# Designing an antibody Fv against ribosomal protein uL22

The target is uL22, a protein of the large ribosomal subunit, from Gammaproteobacteria. The site spans strand residues and a neighbouring helical surface.

Target sequence: MTQTVTAKLRNYRSSAQKIRELVCLLKGRSVEKALDNLVYCQRKGAIMLKKLLESSIANAENNLGLDIDELIVSKVVVDEGATLKRFRARAKGRGTRILKRTCHVMVELKNMEEE

Starting Fv: VH: QVQLVQSGAEVKKPGSSVKVSCKASGGLSKNYEIGWVRQAPGQGLEWVGSVDPLFDTANYARKFQGRVTITADKSSNIAYMELTSLRFEDTAVYYCARIKITPDERDPGYQSYFMDVWGQGTTVTVSS VL: QSALTQPPSASGSPGQSVTISCTGTYNDEGFYKFVSWYQQHAGKVPKLMIFEASKRPSGVPDRFSGSKSGNTASLTVSGLQAEDEADYYCSSGIDFGPIPVFGGGTKLTVL

A model of the two together, with the target as the first chain:
């Protein structure tokens, strides 16, 4: 039987596009390889994804008793969240409109060898 | 204002199944989950599981894994909890609740979960 | 057994303060970071009193306060009133993901 576990983060302060650029570091890879890929990436989104993946691994290990060595990242889903509009005064006497994008992220793990 | 309205009381025999509904008057939102909590007579609150309409995912407490299915129908704005192979100890009031989630800005692997809106409860009685 | 431990009962006289504790039994590395508290009068649905350890929803009197230190969260009810007599439950996520758990509950009696 294939067992899955998920971890998710809502309302993360980043655009969905920036996080989607990192999905290839995780999707389809063993959790060990995915963690290695994220450690070497210096993007702020990679730090978040590493912690999210670690949470999913802990859930799989402690709630389902799954072996970390058998876990792969089966899904990484990124969806756009709310866009917050901010106005920022500039030193030259004109303001600019600043968009604060958010996103929602889900990671799913499954075991490789269960039949 | 969001209100959660649950289906009516049920009397079931051991070994059968029950499916409780929870309709969200403000609609099922991708910004919230729907959770299920039960309370046996004279007992405390017990988590059953939840569904996330955004990702179409569900999570279940270990105790119920394999016997519970929690779903959401966004077209009708109804969440469902189905519990199978009913036993006498499944006699309880079953609540649905809206779950709000806020991330920890410093440690995004941790998130606050709290239930701010509760349904009125559905009494399920298992007797022969 | 619940992963969150509460005393089964607490009591106080009108006007006094009562504190209800909620202690985690899992790893101390922050898994009880965000605790919520629920009040349930007999025969009624639970009501959220405190979220994120110390925040009050709109409509909850300021005599209800929450705090957290290490592995222990506390709900304090000051200026105790007869209507505060109810069961109180803490809840938190556990270190294994987004699935919350409840404490065993504390019956608060107003003497």
């Amino acid at each position: 039987m294939t067992q899955t576990v998920t971890a998710k983060l809502r309302n993360y302060r980043s655009s969905a596009q920036k996080i989607r650029e990192l999905v290839c570091l995780l999707k389809g890879r063993s959790v060990e390889k995915a963690l290695d890929n994220l450690v070497y990436c210096q993007r702020k989104g990679a730090i978040m994804l590493k912690k999210l993946l670690e949470s999913s691994i802990a859930n799989a290990e402690n709630n389902l008793g799954l072996d970390i060595d058998e876990l792969i990242v089966s899904k990484v889903v990124v969806d756009e969240g709310a866009t917050l509009k901010r106005f920022r005064a500039r030193a030259k006497g004109r303001g600019t409109r600043i968009l604060k994008r958010t996103c929602h992220v889900m990671v799913e793990l499954k075991n490789m060898e269960e039949e | 204002q969001v209100q959660l309205v649950q289906s009516g009381a049920e009397v079931k025999k051991p070994g059968s199944s029950v499916k409780v509904s929870c309709k969200a008057s403000g609609g099922l939102s991708k910004n919230y989950e729907i959770g299920w909590v039960r309370q046996a007579p004279g007992q405390g609150l017990e988590w059953v599981g939840s569904v996330d309409p955004l990702f179409d995912t569900a999570n279940y407490a270990r105790k119920f894994q394999g016997r519970v299915t929690i779903t959401a129908d966004k077209s009708s704005n109804i969440a469902y909890m189905e519990l199978t192979s009913l036993r006498f100890e499944d006699t309880a009031v079953y609540y649905c609740a809206r779950i709000k989630i806020t991330p920890d800005e410093r440690d995004p692997g941790y998130q606050s979960y709290f239930m701010d809106v509760w349904g009125q409860g559905t009494t399920v009685t298992v007797s022969s | 057994q619940s992963a969150l431990t509460q005393p089964p009962s607490a009591s106080g006289s009108p006007g006094q303060s009562v504190t209800i504790s909620c202690t985690g039994t899992y790893n101390d590395e922050g898994f009880y970071k965000f605790v919520s508290w629920y009040q349930q009068h007999a025969g009624k649905v639970p009501k959220l009193m405190i979220f994120e350890a110390s925040k009050r929803p709109s409509g909850v009197p300021d005599r209800f306060s929450g705090s957290k230190s290490g592995n222990t969260a506390s709900l304090t009810v000051s200026g105790l009133q007869a209507e505060d007599e109810a069961d109180y439950y803490c809840s938190s996520g556990i270190d294994f993901g987004p699935i919350p758990v409840f404490g065993g509950g504390t019956k608060l009696t107003v003497l």

Structures and binding effects all come from computation, with nothing measured in the laboratory. Binder residues are marked VH or VL and numbered sequentially along each chain; unmarked residues are the target's. Each variant is built on, and compared with, the working design, the best so far.

Variant 1. In CDR-H3, VH D107 forms a salt bridge with K51, while VH Q111 packs against L9 and hydrogen-bonds to the K8 and R10 backbone. How do VH D107N and VH Q111N affect the binder? Result: it probably far outperforms the start, and becomes the working design. VH N107 has no lasting contact, and VH N111 keeps only the K8 bond, but VH P103 gains R10 and VH E105 reaches Y12 and R13. The loop may settle better overall, though neither replacement can be credited alone.

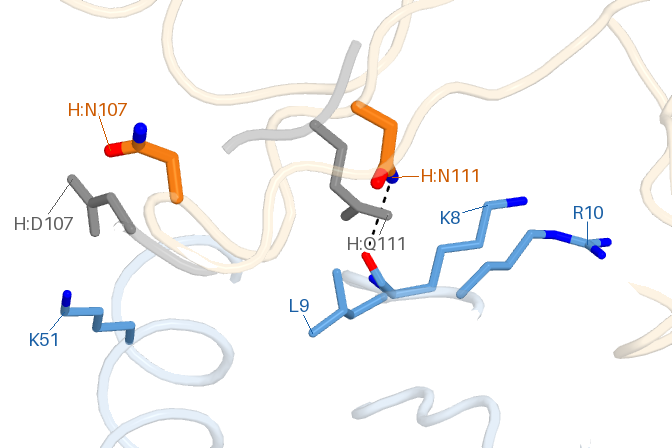
VH Q111N and VH D107N with K8, L9, R10 and K51; old side chains are gray, new ones orange and target residues blue. Throughout, dashed lines are the polar contacts of just the one model drawn; only those that persist from model to model count as bonds in the text.

Variant 2. In CDR-H3, VH I101 rests on R10, and VH P108 on L9, K51 and L52. What would you expect from VH I101K with VH P108R? Result: expect much weaker binding, probably. No reliable pose emerges. Both replacements put positive charge beside basic target residues, so repulsion is plausible.

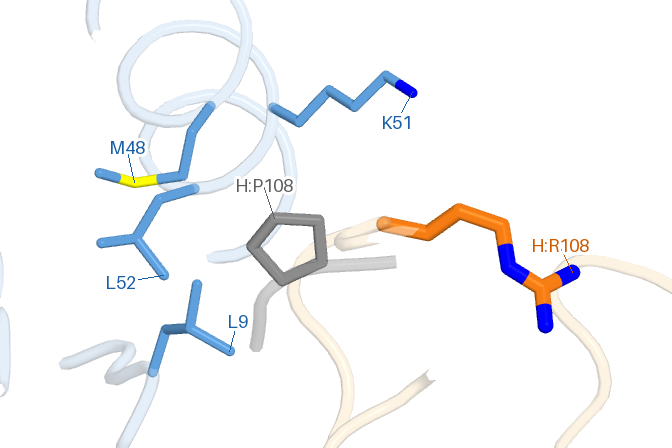
VH P108R, overlaid on the earlier pose, with L9, M48, K51 and L52.

Variant 3. VH F55 in CDR-H2 lies against K8, V77, H104, V105 and M106; VH Y110 in CDR-H3 meets S55. What verdict would you give VH F55D with VH Y110F? Result: strongly unfavourable; predicted binding falls. The Fv cannot be placed with confidence. Swapping a broadly packed ring for a small charged group is the likelier cause, although tyrosine's lost hydroxyl may also matter.

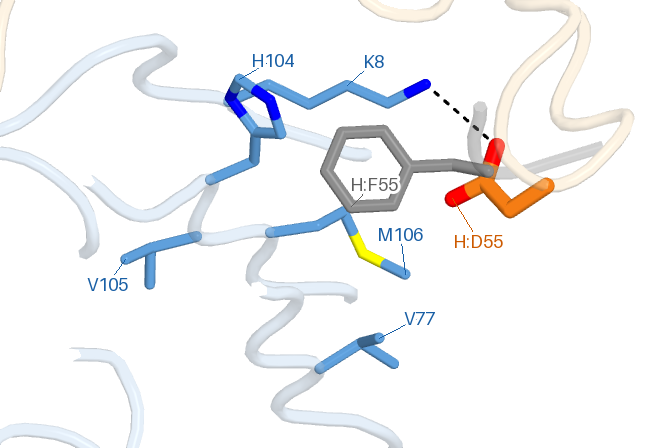
VH F55D with K8, V77, H104, V105 and M106.

Variant 4. VH L54 packs against R10, D79 and H104, next to VH F55 on its strand patch. Tighter or looser binding after VH L54W and VH F55W? Result: much looser, by prediction. VH W55 keeps its partners and hydrogen-bonds to D79, and VH T57 gains a bond to K8. However, VH W54 loses R10, and VH G109 loses its backbone bond with K8. Two bulky indoles may disturb the fit against the strands.

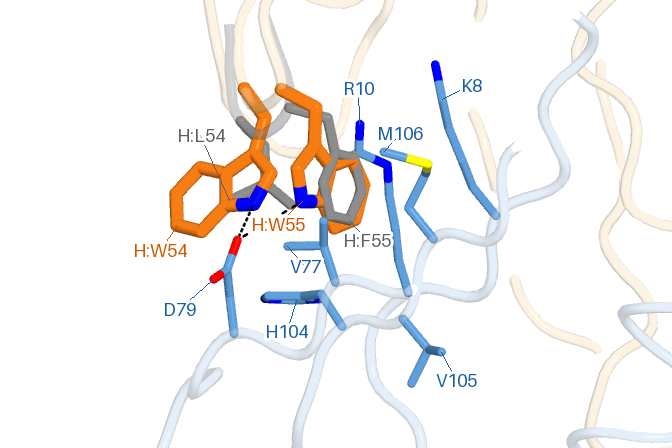
VH F55W and VH L54W with K8, R10, V77, D79, H104 and M106.

Variant 5. VH R106 in CDR-H3 hydrogen-bonds to K51 through its own backbone. How does VH R106H compare with the working design? Result: it probably matches it, and is not kept. The bond survives, and VL F96 gains a backbone bond to N59. A main-chain contact presumably depends little on the side chain.

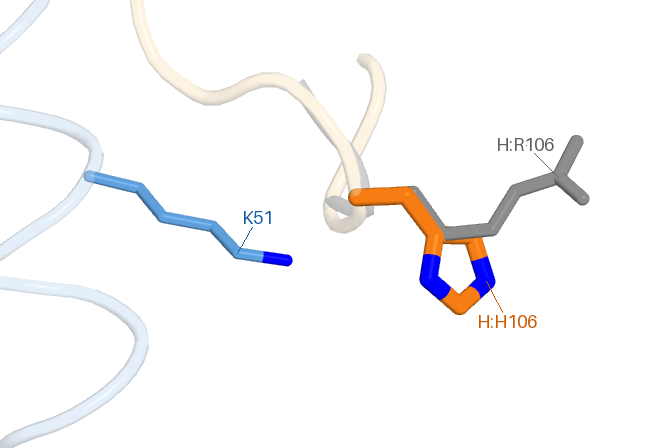
VH R106H with K51.

Variant 6. VH E105 touches Y12 and bonds to the R13 backbone; VL G30 in CDR-L1 has no stable contact. What would you expect from VH E105Q with VL G30R? Result: expect stronger binding, probably; both are carried forward. VH Q105 packs against L9 and bonds to the R10 and N11 backbone, while VL F96 gains packing and a backbone bond at N59. VL R30 makes no steady contact. Glutamine's amide can donate hydrogen bonds as well as accept them, which may suit this backbone, but its contribution is not isolated.

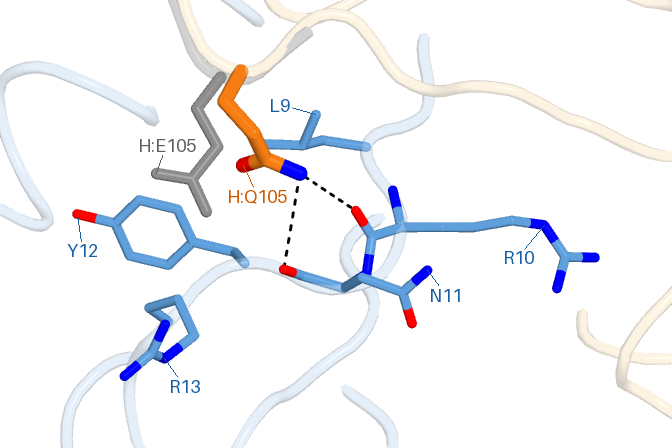
VH E105Q with L9, R10, N11, Y12 and R13.

Variant 7. VL P98 in CDR-L3 has no persistent target contact. What is your verdict on VL P98L? Result: neutral; predicted binding is about flat, and the working design stays. Leucine just grazes T6 and N59, and VL F96 loses its bond to N59. The position seems peripheral.

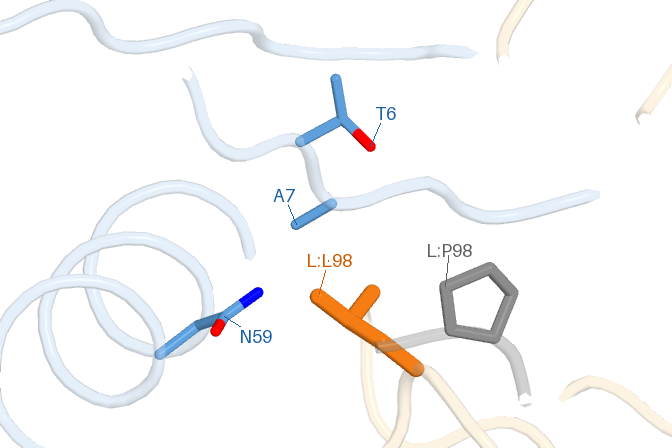
VL P98L with T6, A7 and N59.

Variant 8. VH E33 in CDR-H1 lightly touches K8, and VL G97 in CDR-L3 brushes N59. Tighter or looser after VH E33F and VL G97Y? Result: far looser in the model. VH F33 packs against R10 and VL Y97 skims S55, but the VH R106 bond to K51, the VH N111 bond to K8 and VL F96's packing on A58 all disappear. The rings may displace neighbouring loops, and an acid near K8 is also lost.

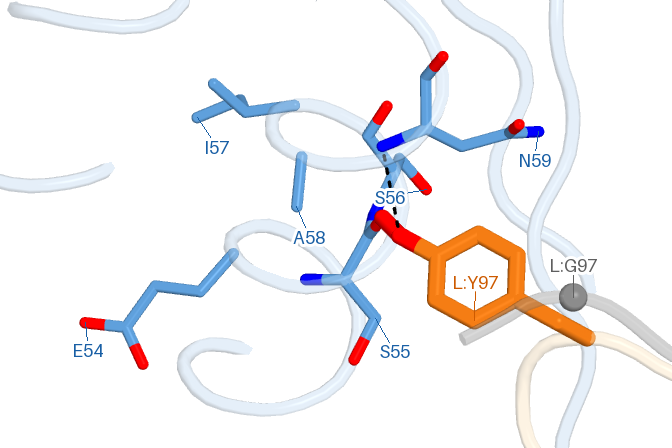
VL G97Y with S55, A58 and N59, the old binder overlaid on the new pose.

Variant 9. VH F55 covers its strand patch, while VL F96 in CDR-L3 packs against A58, N59 and N62 and bonds to N59 through its backbone. How do VH F55I and VL F96Y affect the binder? Result: it probably falls far below the working design. No dependable pose is found. Branched isoleucine may not reproduce phenylalanine's flat surface, or the added hydroxyl may crowd the helix.

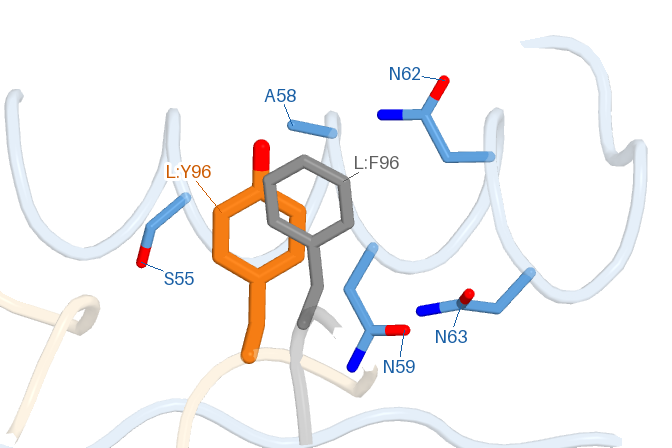
VL F96Y with S55, A58, N59, N62 and N63.

Variant 10. VH N107 holds no steady target contact. What would you expect from VH N107D, which restores the starting residue? Result: expect weaker binding, likely. The original K51 salt bridge does not return. VH Q105 gains Y12, VL P98 gains N59 and VL F96 loses A58. These shifts offer no clear explanation, but the comparison supports asparagine here.

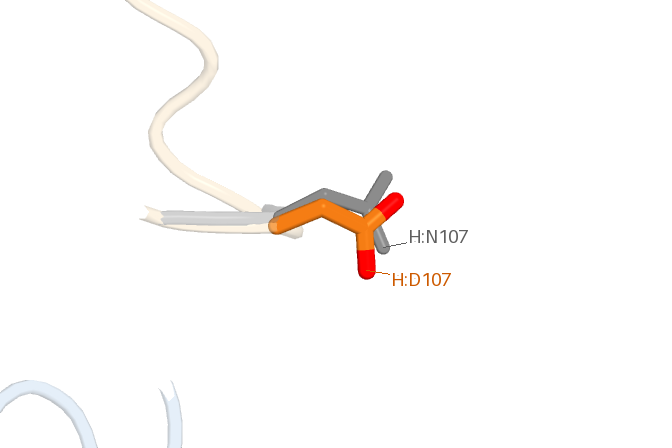
VH N107D, with no target residue near enough to draw.

Variant 11. VL F96 lies along A58, N59 and N62, with its backbone bond to N59. What verdict would you give VL F96V? Result: favourable; predicted binding rises, and this becomes the working design. Valine keeps only the packing on A58 and N59. Lost contacts cannot explain a gain, but a compact side chain may sit more comfortably against the helix.

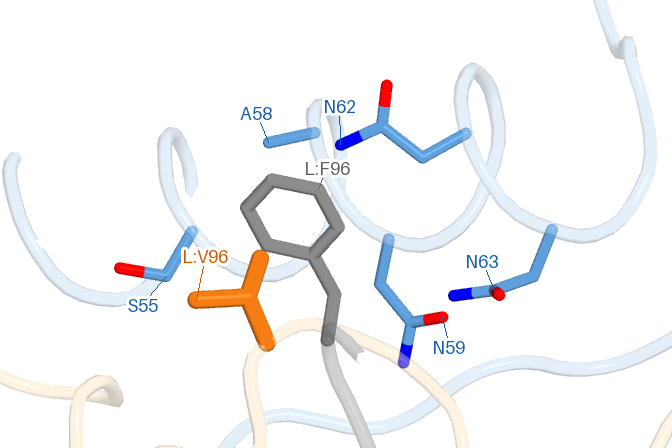
VL F96V with S55, A58, N59, N62 and N63.

Variant 12. VH Q105 bonds to the R10 and N11 backbone, and VL P98 now grazes N59 and N63. Tighter or looser after VH Q105R and VL P98L? Result: much looser, as modelled. Arginine loses those bonds and sits near the like-charged R13, VL L98 makes no lasting contact, and VH R106 loses its K51 bond. Since VL P98L alone was neutral on an earlier design, arginine is the likelier cause.

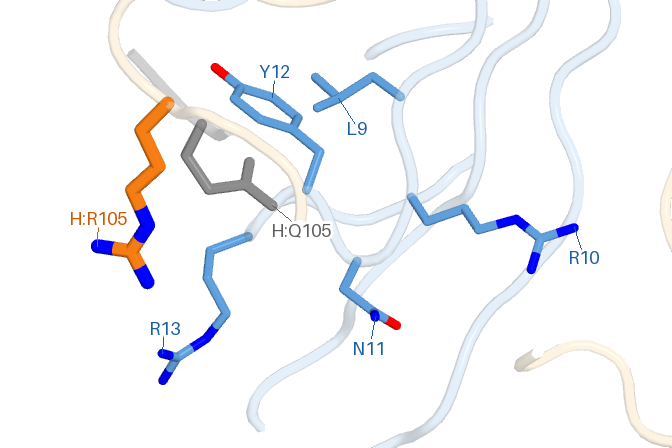
VH Q105R with L9, R10, N11, Y12 and R13.

Variant 13. VH P108 packs against L9, K51 and L52, and its backbone bonds to S55; VL V96 rests on A58 and N59. How do VH P108G and VL V96F compare with the working design? Result: they probably underperform it badly. The pose shifts: glycine only brushes Y12 and K51, while VL F96 moves onto K8, L9, K51, L52 and S55. Despite other new contacts, VH P103 and VH Q105 lose R10, and VH R106 loses K51. The phenyl ring may be occupying space that proline vacated.

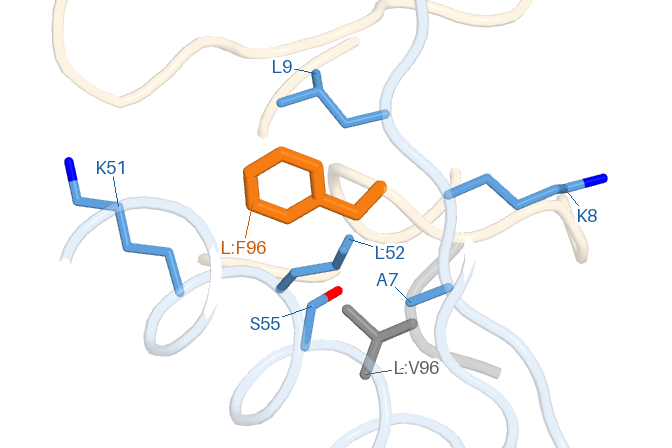
VL V96F with K8, L9, K51, L52 and S55, the old binder overlaid on the new pose.

Variant 14. VH P108 bridges strand residue L9 and helix residues K51, L52 and S55. What would you expect from VH P108G alone? Result: expect much weaker binding, probably. Glycine makes only glancing contact with L9, M48 and K51. VH N111 gains R10, but VH P103 and VH Q105 lose it, and VH L54 leaves D79. Proline likely supplies both nonpolar packing and a rigid loop shape, neither of which glycine offers.

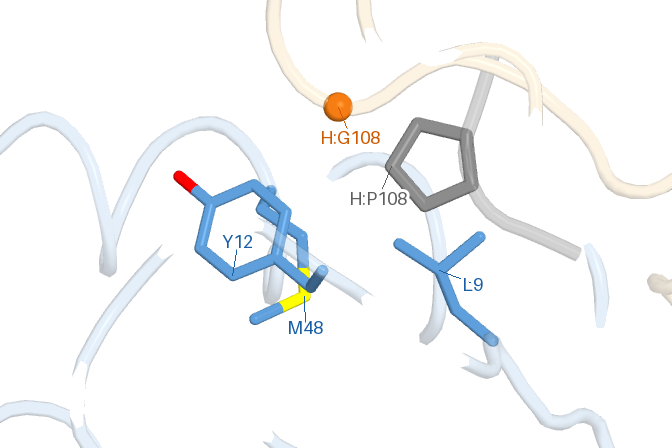
VH P108G with L9, Y12 and M48, the old binder overlaid on the new pose.

Variant 15. VH I101 packs against R10. What is your verdict on VH I101Q? Result: unfavourable; computed binding goes down. Glutamine still meets R10, but VH T57 loses a hydrogen bond to K8. Arginine has a nonpolar stem, which branched, hydrophobic isoleucine may cover better than a flexible polar side chain.

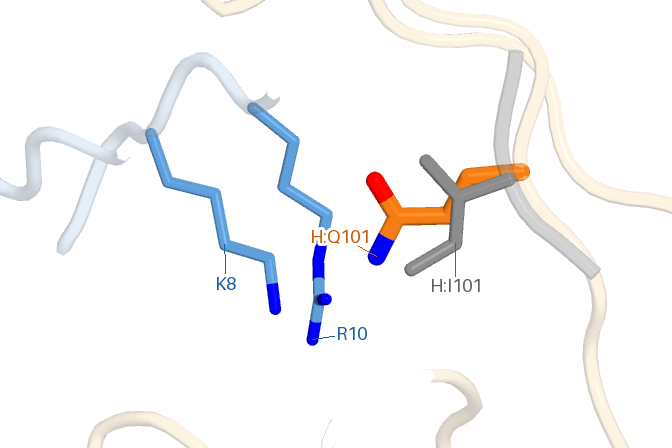
VH I101Q with K8 and R10.

Variant 16. VH N31 in CDR-H1 skims R10, and VL G97 brushes N59 and N63. Tighter or looser after VH N31Q and VL G97Y? Result: looser, the model suggests. Glutamine remains marginal at R10, tyrosine packs against N62, and VL D95 gains a backbone bond to N59. These contacts do not account for the decline; losing glycine's backbone freedom might.

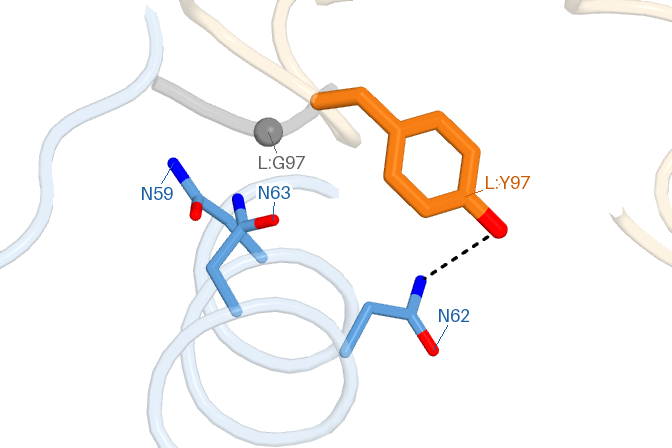
VL G97Y with N59, N62 and N63.

Variant 17. VH N31 lightly touches R10, while VH P108 sits among L9, K51, L52 and S55. How do VH N31K and VH P108G affect the binder? Result: it probably trails the working design by a wide margin. The pose moves. VH K31 bonds to R10 through its backbone, but glycine merely grazes its neighbours, and VH L54, VH T57 and VH P103 lose D79, K8 and R10 respectively. VH P108G alone already causes a large predicted loss, so lysine's effect is unclear.

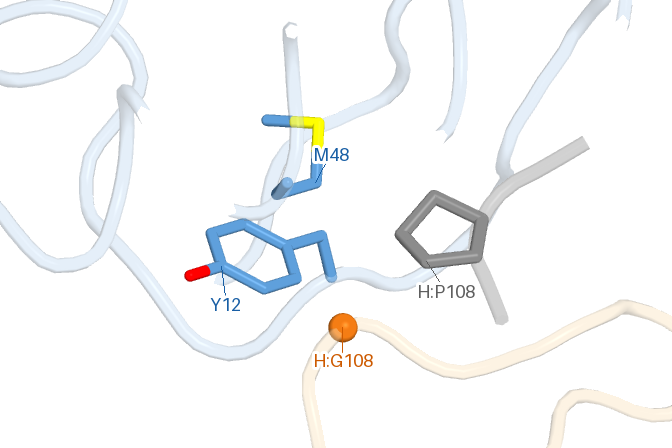
VH P108G with Y12 and M48, the old binder overlaid on the new pose.

The overall best is variant 11, carrying VH E105Q, VH D107N, VH Q111N, VL G30R and VL F96V. It is predicted to bind far better than the start, with moderate confidence in the modelled interface.

Final Fv: VH: QVQLVQSGAEVKKPGSSVKVSCKASGGLSKNYEIGWVRQAPGQGLEWVGSVDPLFDTANYARKFQGRVTITADKSSNIAYMELTSLRFEDTAVYYCARIKITPDQRNPGYNSYFMDVWGQGTTVTVSS VL: QSALTQPPSASGSPGQSVTISCTGTYNDERFYKFVSWYQQHAGKVPKLMIFEASKRPSGVPDRFSGSKSGNTASLTVSGLQAEDEADYYCSSGIDVGPIPVFGGGTKLTVL

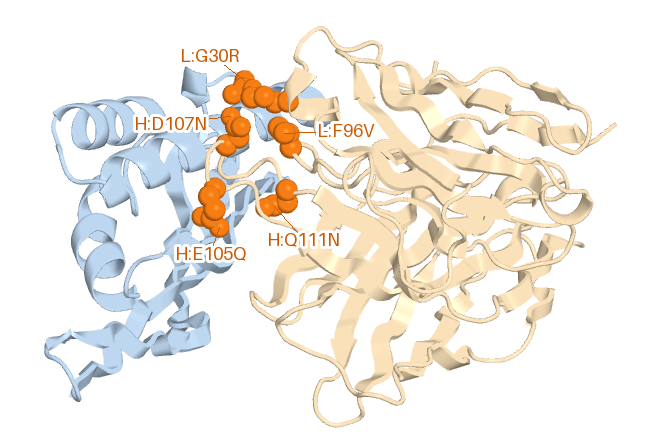
The final complex, with the target pale blue, the binder pale orange and side chains changed from the start as orange spheres.

What does this target want? The predictions favour rigid proline at VH 108 between strand and helix, hydrophobic isoleucine at VH 101 against R10, and compact valine at VL 96 against A58 and N59. They also favour neutral amides in CDR-H3: asparagine at VH 107 and, on evidence from paired replacements, VH Q105 and VH N111 bonding to the target's strand backbone. VH L54 and VH F55 supply broad packing on the strands, while VH E33 and VH D52 pair with K8, the latter also with R10.

The predictions argue against glycine at VH 108 and, less directly, against new positive charges beside R10, R13 or K51, replacing VH F55, and tyrosine at VL 97. VH 106 and VL 98 each appear to tolerate the one alternative tried. Extra contacts are a poor guide here, since several variants gain them while predicted binding falls.